A two-helix minibinder against a bacterial DUF4440 domain-containing protein

A methionine at the end of a helix offered a flexible, nonpolar side chain on the surface of the target, a bacterial DUF4440 domain-containing protein. Small alanines lay along the same helix, and charged residues occupied the neighbouring loops. Variants of a 63-residue minibinder were compared at this site. All structures and effects on binding described here came from a model that predicts structures, and none was measured in a laboratory.

Target sequence: MNDDELAIRQLVETWMAATKAGDLPTVLDLMSEDVIFMTPGAEPFGKAAFAAASESMRNARIDGRSDIREIQILGDWAYLRNHIEMSATLDGGKVMRRSGYTLTILRKEPDGRWRLARDANLLTDQK

Starting binder: SPFDKMSEGDKEVVREFRRLLRKLQRELAKAEREGASEERIAEVRGGISFTKSLIEMFEGAYQ

Predicted starting complex, target first:
Amino acid sequence: MNDDELAIRQLVETWMAATKAGDLPTVLDLMSEDVIFMTPGAEPFGKAAFAAASESMRNARIDGRSDIREIQILGDWAYLRNHIEMSATLDGGKVMRRSGYTLTILRKEPDGRWRLARDANLLTDQK
Amino acid sequence: SPFDKMSEGDKEVVREFRRLLRKLQRELAKAEREGASEERIAEVRGGISFTKSLIEMFEGAYQ
Repeated sequence: MNDDELAIRQLVETWMAATKAGDLPTVLDLMSEDVIFMTPGAEPFGKAAFAAASESMRNARIDGRSDIREIQILGDWAYLRNHIEMSATLDGGKVMRRSGYTLTILRKEPDGRWRLARDANLLTDQK
Repeated sequence: SPFDKMSEGDKEVVREFRRLLRKLQRELAKAEREGASEERIAEVRGGISFTKSLIEMFEGAYQ
């Protein structure tokens, strides 16, 4: 496994662990300043909106797992196809479950670190 | 309504989303009035759209 592939796999592990721990600063550090997130049914949104929503959901219990299906690296750009299963347990005990694929474009930034640049989230609600 | 069915904790989360939505709507009006860049305006619009979708997601959990 080359160093860039290892770094991207480690980025995903850090993202999942930090999300489960409620460690928003760590999650934010894994994305570029100009990151764009896309989800069905909403306009694309950026880092500030991600942060605000995450802060408002700080008391939800998040769990998830990732199964990386594809990593392709071309110079300082990469794409990642990842199958994700996640749940959020709300204060009232309701459990929201989502699963499916993300397609993520990553960039190796001048500081040598890989960061999320674009993310298409195709997860859907699970029954 | 789905809101009325929520626990008090989940109602508070939705109230936080509603407050954020109002704040972003004021930011959009200010950005447009002050001639902010198209990039900045799109960023604020994206935040509005995303916040609305989160409210809908919580309401959907309580259908």

In the starting complex, binder S7, G9 and D10 made hydrogen bonds to the target loop at D91 and G92. Along the binder's first helix, E16 paired with target R58, F17 lay against target S56 and M57, and L20 met target A52. The second helix ran from a hydrogen bond between binder S49 and the backbone of target E43, across a largely nonpolar surface, to target L90, K94 and M96. Each trial applied one or two swaps to the running best, which at first was this design.

Trial 1 combined E16Y in the binder's first helix with G46F in its second, and came out far behind in the prediction. Binder E16 had formed a salt bridge with target R58, while G46 had only grazed target E43, P44 and F45. The variant could not be placed reliably on the target, so its contacts were unknown. Losing the charge pair or crowding the target loop with a ring could each have contributed.

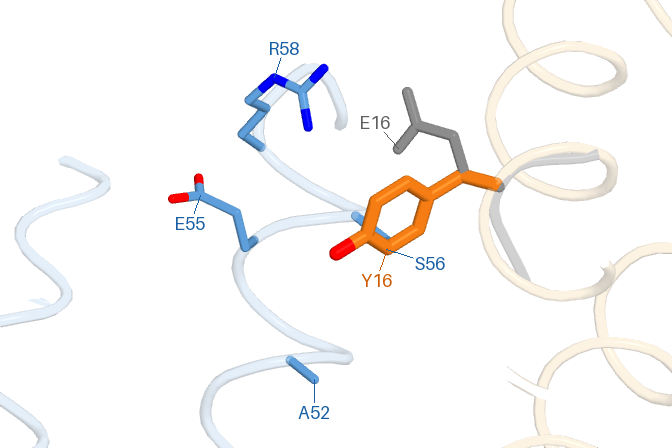
Binder swap E16Y, laid onto the earlier design's pose, with the old side chain in gray, the new one in orange, and target A52, E55, S56 and R58 in blue. In every panel, a dashed line is a polar contact in that particular model; the description keeps to bonds found in a majority of the models.

Trial 2 paired V13I with F50L and scored far below the starting design. Binder V13, in the first helix, had just brushed target S56, and binder F50, in the second, had rested on target F45, A49 and A53. Both swaps preserved nonpolar character, yet the model found no dependable arrangement for the complex. The loss could not be assigned to either alone.

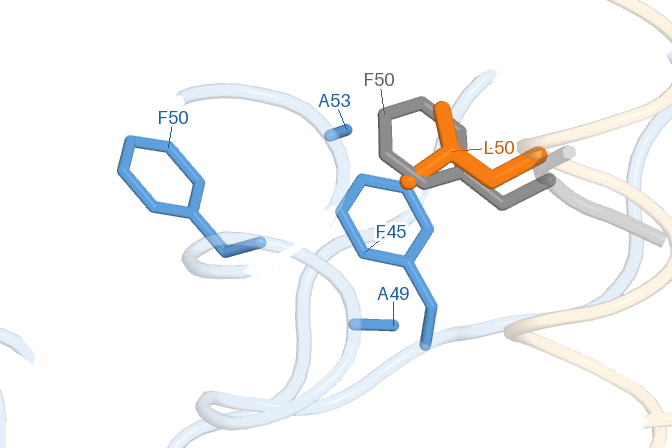
Binder swap F50L beside target F45, A49, F50 and A53.

In trial 3, F50Y alone left the binder less likely to bind, by the model. Tyrosine added a hydroxyl to the ring that had lain against target F45, A49 and A53. Those side chains offer no hydrogen-bonding partner, so a polar group may have been costly to bury there, although the variant's position was too uncertain to show this.

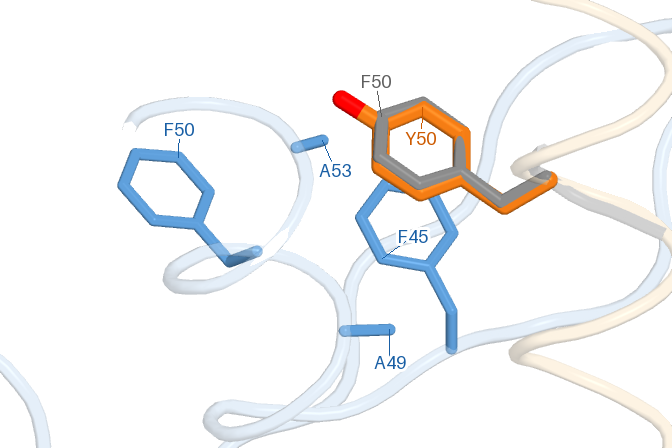
Binder swap F50Y with target F45, A49, F50 and A53.

Trial 4, E16R, came out ahead in the prediction and became the running best. Binder position 16 gave up its salt bridge with target R58, and the arginine instead lay against target S56 and hydrogen-bonded to its backbone. This put two positive charges close together. Arginine is long and a good donor to backbone carbonyls, and its new contacts plausibly outweighed both the repulsion and the loss of a salt bridge, which often contributes little when exposed to water.

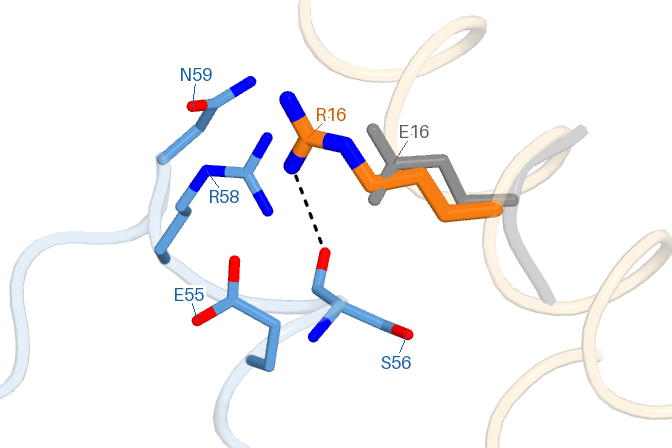
Binder swap E16R near target E55, S56, R58 and N59.

Trial 5 introduced G60K, which scored above the running best and was kept. The glycine, late in the binder's second helix, had made no consistent contact with the target, whereas the lysine reached target D125 and formed a salt bridge. The gain may have come from that pairing, or from replacing a flexible glycine with a residue better suited to a helix.

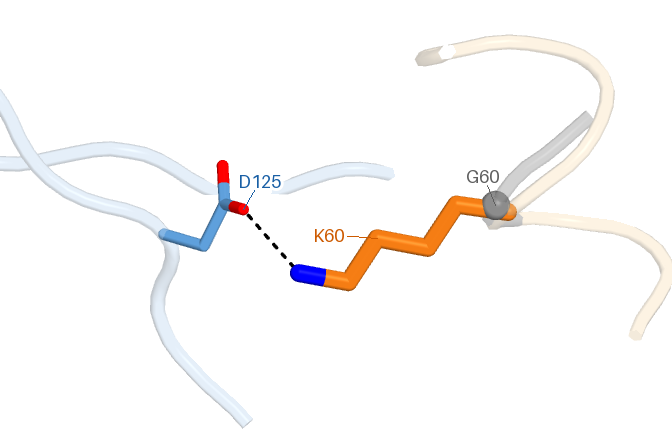
Binder swap G60K and target D125.

With G46P and A61V together, trial 6 fell far behind in the prediction. Binder G46 had skimmed target E43, P44 and F45, and A61 had sat against target M96. No trustworthy placement emerged for the variant. Proline lacks the backbone hydrogen that a helix uses, and valine branches close to the backbone, so either swap might have disturbed the second helix.

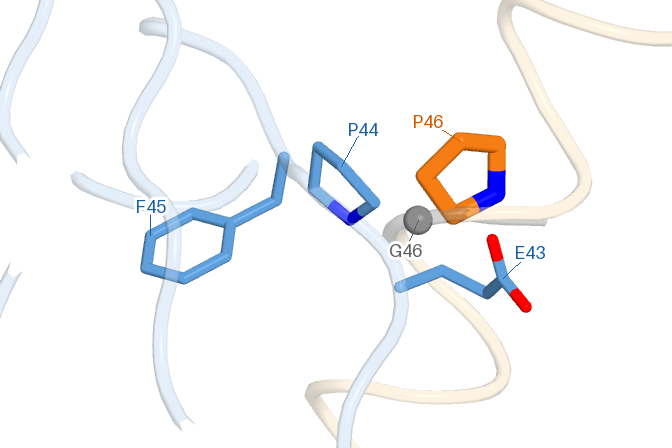
Binder swap G46P beside target E43, P44 and F45.

Trial 7 made the swap R16Y, and the model rated the result far less likely to bind. It removed the arginine that had hydrogen-bonded to the backbone of target S56, and left the binder's position unresolved. Tyrosine here had also been part of trial 1, but now it stood alone. A rigid ring seemed to suit this polar edge less well than a flexible, charged side chain.

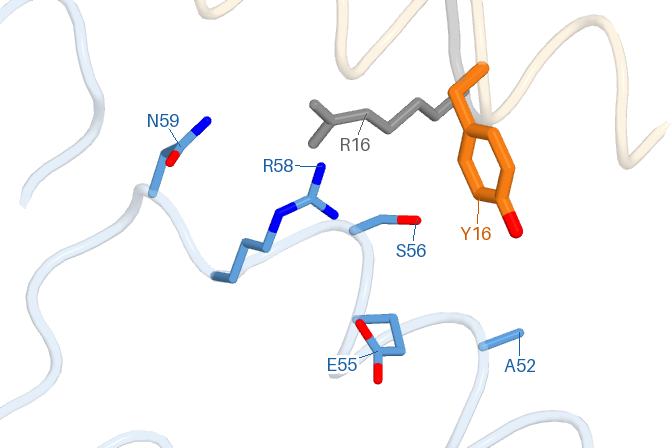
Binder swap R16Y among target A52, E55, S56, R58 and N59.

Y62W, in trial 8, scored far below the running best. Binder Y62, at the end of the second helix, had leaned on target K94, whose hydrocarbon stem can support an aromatic ring. The larger tryptophan may have been hard to accommodate in this design, but no reliable complex was available to show why.

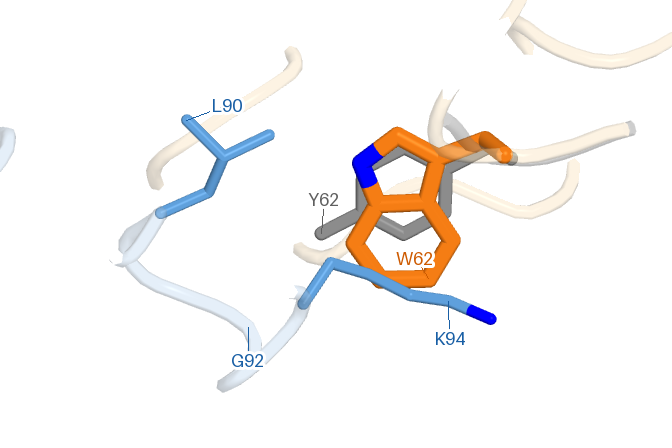
Binder swap Y62W with target L90, G92 and K94.

Trial 9 tried Y62F at the same position, came out ahead in the prediction, and was carried forward. The phenylalanine retained the contact with target K94 and also reached target L90, a nonpolar partner that may have suited a ring without a hydroxyl. Elsewhere, binder V13 met target N59, and binder R16 gained contact with target R58 and a hydrogen bond to N59. Binder F50 drew away from target A49, and binder L54 from target A53. The benefit could therefore have involved a wider adjustment of the interface.

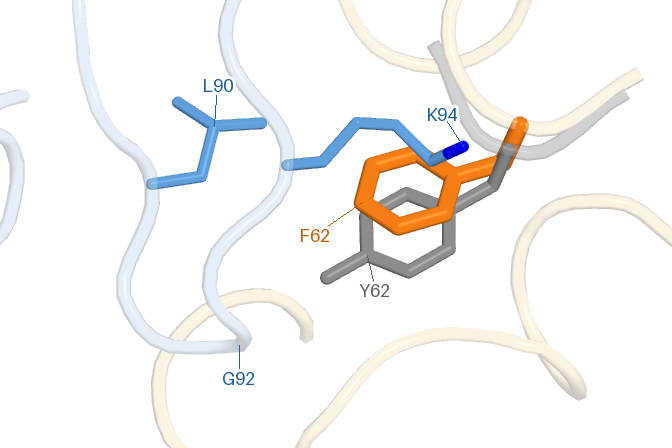
Binder swap Y62F with target L90, G92 and K94.

In trial 10, the binder swap M57F came out far behind in the prediction. This methionine in the second helix had rested on target M96 and R98. Phenylalanine kept both partners and added target D125, while binder F17 gained target A53. The contacts did not explain the loss, and touching more of the target was evidently no guarantee of a better result.

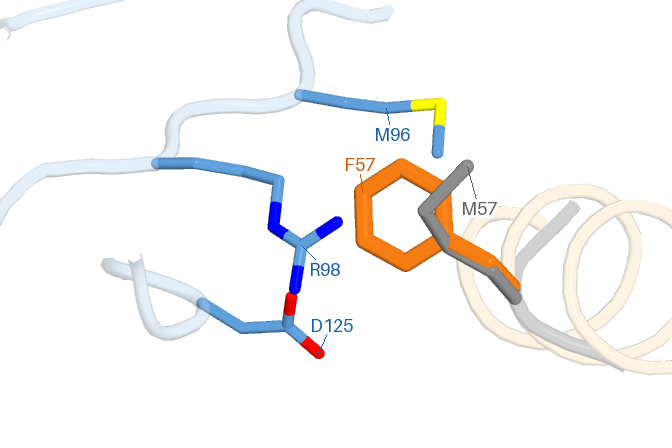
Binder swap M57F near target M96, R98 and D125.

Trial 11 joined F17L to the reversal F62Y, and the pair scored above the running best and replaced it. Binder L17 stayed against target S56 but lost the phenylalanine's contact with target M57, which binder L54 now touched. The restored Y62 kept target K94 and let go of L90. Binder A61 also gained target K94, while R16 lost its hydrogen bond to target N59. A smaller residue at position 17 may have let the second helix settle against the target methionine, though neither swap was tested separately in this design.

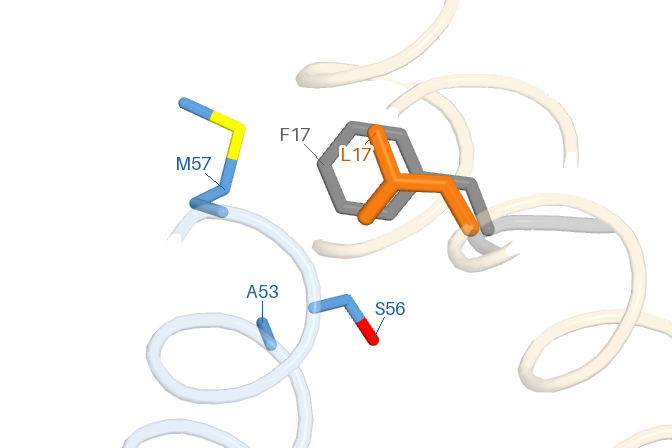
Binder swap F17L beside target A53, S56 and M57.

F58Y made the binder of trial 12 more likely to bind, by the model, and it was retained. The ring, in the second helix, lay on target M57 and L90 both before and after. Binder R16 recovered its hydrogen bond to target N59, and binder F50 its contact with target A49. The new hydroxyl had no identified partner, so any advantage may have been indirect, through a small change in how the helices sat.

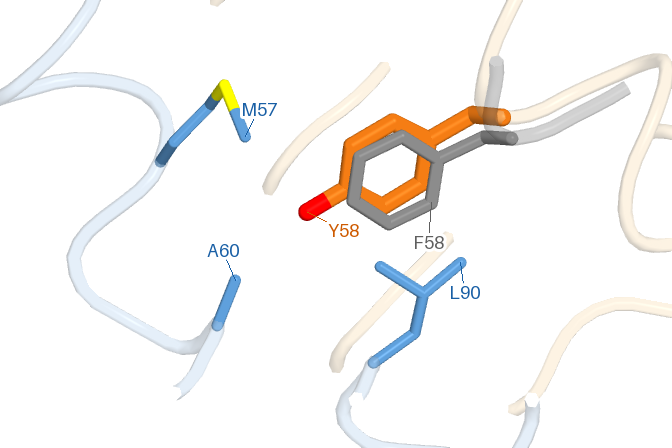
Binder swap F58Y with target M57, A60 and L90.

Trial 13 combined V13T with F50L and came out ahead in the prediction, so both swaps entered the running best. Binder V13 had by now been touching target M57 and N59, and threonine kept only M57. Binder L50 covered target F45, A49 and A53, just as phenylalanine had. The hydrogen bond from binder R16 to target N59 and the salt bridge from binder K60 to target D125 both disappeared, so the contacts gave no clear reason for the gain. F50L had also been in the poorly ranked pair of trial 2, which suggested that the residue at position 13, or the intervening swaps, mattered.

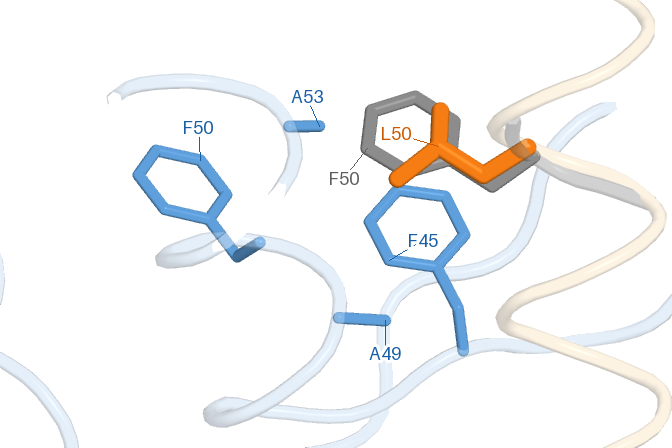
Binder swap F50L against target F45, A49, F50 and A53.

Trial 14, L17Y, scored below the running best. Where leucine had touched only target S56, tyrosine reached A53, S56 and M57 and hydrogen-bonded to the backbone of A53. Target M57 lost its contact with binder L54 and met the binder's own M57 instead. As with phenylalanine earlier, a ring at position 17 may have competed with the second helix for space around the target methionine, at a cost the hydrogen bond did not repay.

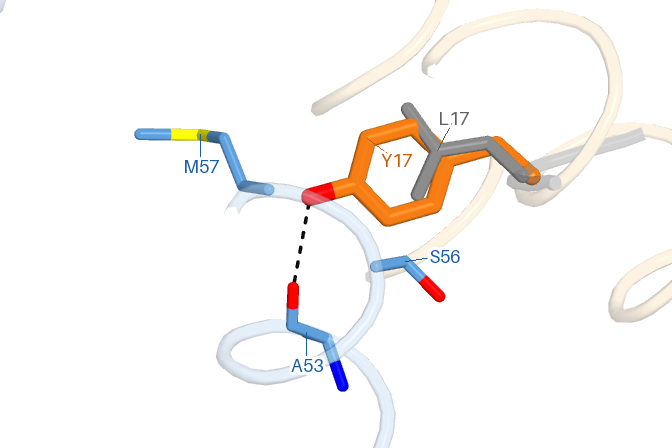
Binder swap L17Y beside target A53, S56 and M57.

Trial 15 repeated the binder swap M57F and scored about level with the running best, which stayed in place. The ring kept the methionine's contact with target M96 and added target A88, and the salt bridge between binder K60 and target D125 returned. The heavy penalty of trial 10 was absent, suggesting that tolerance for a ring here depended on the rest of the binder.

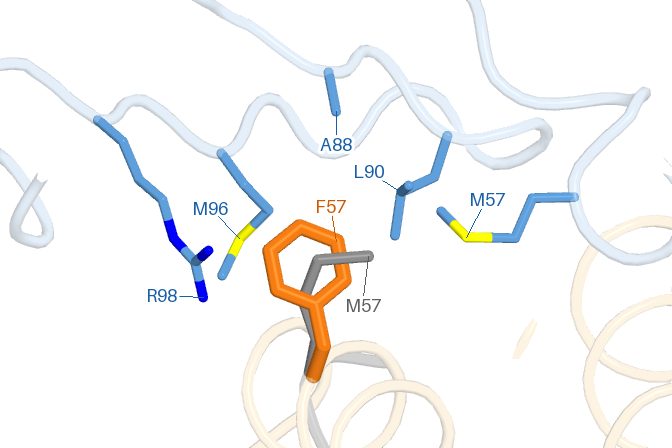
Binder swap M57F among target M57, A88, L90, M96 and R98.

Y62W returned in trial 16, came out roughly even in the prediction, and was not adopted. Tryptophan lay on target K94, as tyrosine had, and extended to target G92, while binder K60 again paired with target D125. A swap that had been very costly in trial 8 was thus tolerated in this setting, though its extra surface brought no evident benefit.

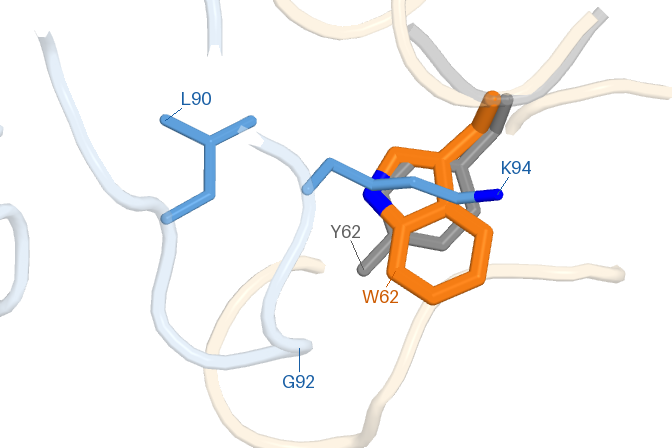
Binder swap Y62W near target L90, G92 and K94.

In trial 17, M57L left the binder about as likely to bind as before, by the model, and the running best kept its methionine. Leucine held the same contact with target M96, although binder A61 slipped away from target K94. Either nonpolar side chain appeared able to cover this part of the target strand.

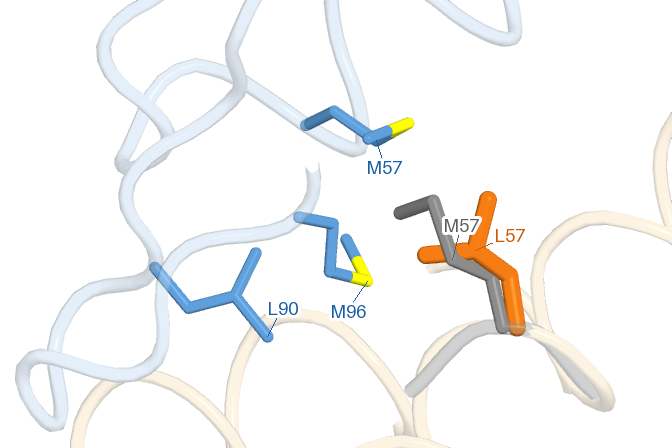
Binder swap M57L with target M57, L90 and M96.

Trial 18 brought together L20Y and G46F and scored far below the running best. Binder Y20, in the first helix, stayed on target A52 as leucine had. Binder F46 pressed against target E43 and P44, which glycine had scarcely reached, and binder L50 lost target A53. Added bulk may have propped this end of the binder away from the target, but the effects of the two rings could not be separated.

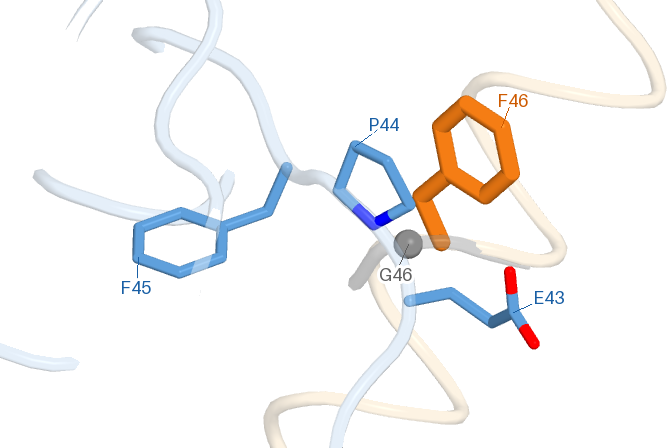
Binder swap G46F beside target E43, P44 and F45.

Trial 19 tested G46P alone, and it came out behind in the prediction. Proline rested on target F45 in place of glycine's faint contact with the loop, while farther along the helix binder A61 lost target K94. Together with the paired swaps at this position, the result suggested that the helix passed the loop best with neither added bulk nor a proline's distortion.

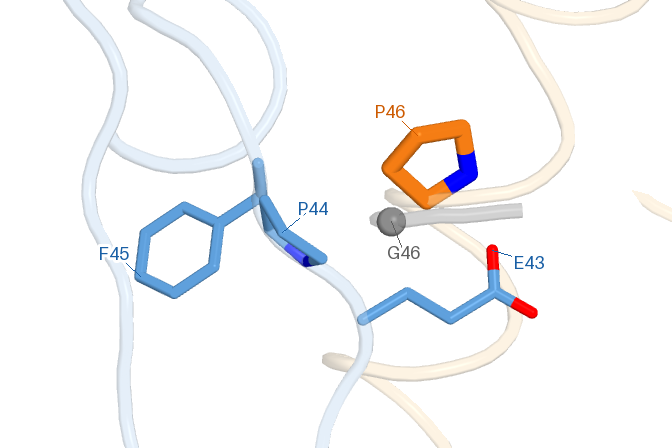
Binder swap G46P with target E43, P44 and F45.

The best design overall was that of trial 13. It carried V13T, E16R, F17L, F50L, F58Y and G60K, with position 62 back at its original tyrosine. It came out far ahead of the starting design in the prediction, and its interface was modelled with confidence.

Final binder: SPFDKMSEGDKETVRRLRRLLRKLQRELAKAEREGASEERIAEVRGGISLTKSLIEMYEKAYQ

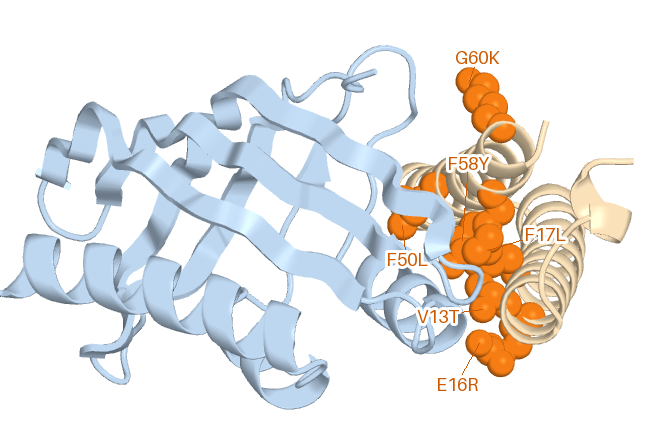
The whole final complex, with the target in pale blue, the binder in pale orange, and side chains that differ from the start as orange spheres.

The predictions favored a binder that surrounded target M57 with a small residue at position 13, leucine at 54 and an aromatic ring at 58, where tyrosine was preferred to phenylalanine. Leucine at binder position 17 lay against target S56, and leucine at 20 against target A52. Binder position 50 called for a nonpolar side chain over target F45, A49 and A53, with leucine succeeding in the company of T13. At target K94 and M96, the favored binder presented a nonpolar residue at 57, alanine at 61 and phenylalanine or tyrosine at 62.

Around this core, the predictions favored arginine at binder position 16, hydrogen-bonded to the backbone of target S56 despite the nearby positive charge. Lysine was preferred to glycine at binder position 60, although its salt bridge did not persist in the final complex. The hydrogen bonds from binder S7, G9 and D10 to the target loop at D91 and G92, and from binder S49 to target E43, were retained but never tested by a swap.

The binder swaps to avoid, by the model, were tyrosine at 16, 17 or 50 and proline at 46. Phenylalanine at 46 was also suspect, though it appeared only in pairs. Phenylalanine at 57 and tryptophan at 62 were neutral at best and very costly in earlier designs. On this target, the predictions generally favored a close fit of moderately sized nonpolar side chains over the extra contacts that larger rings could make.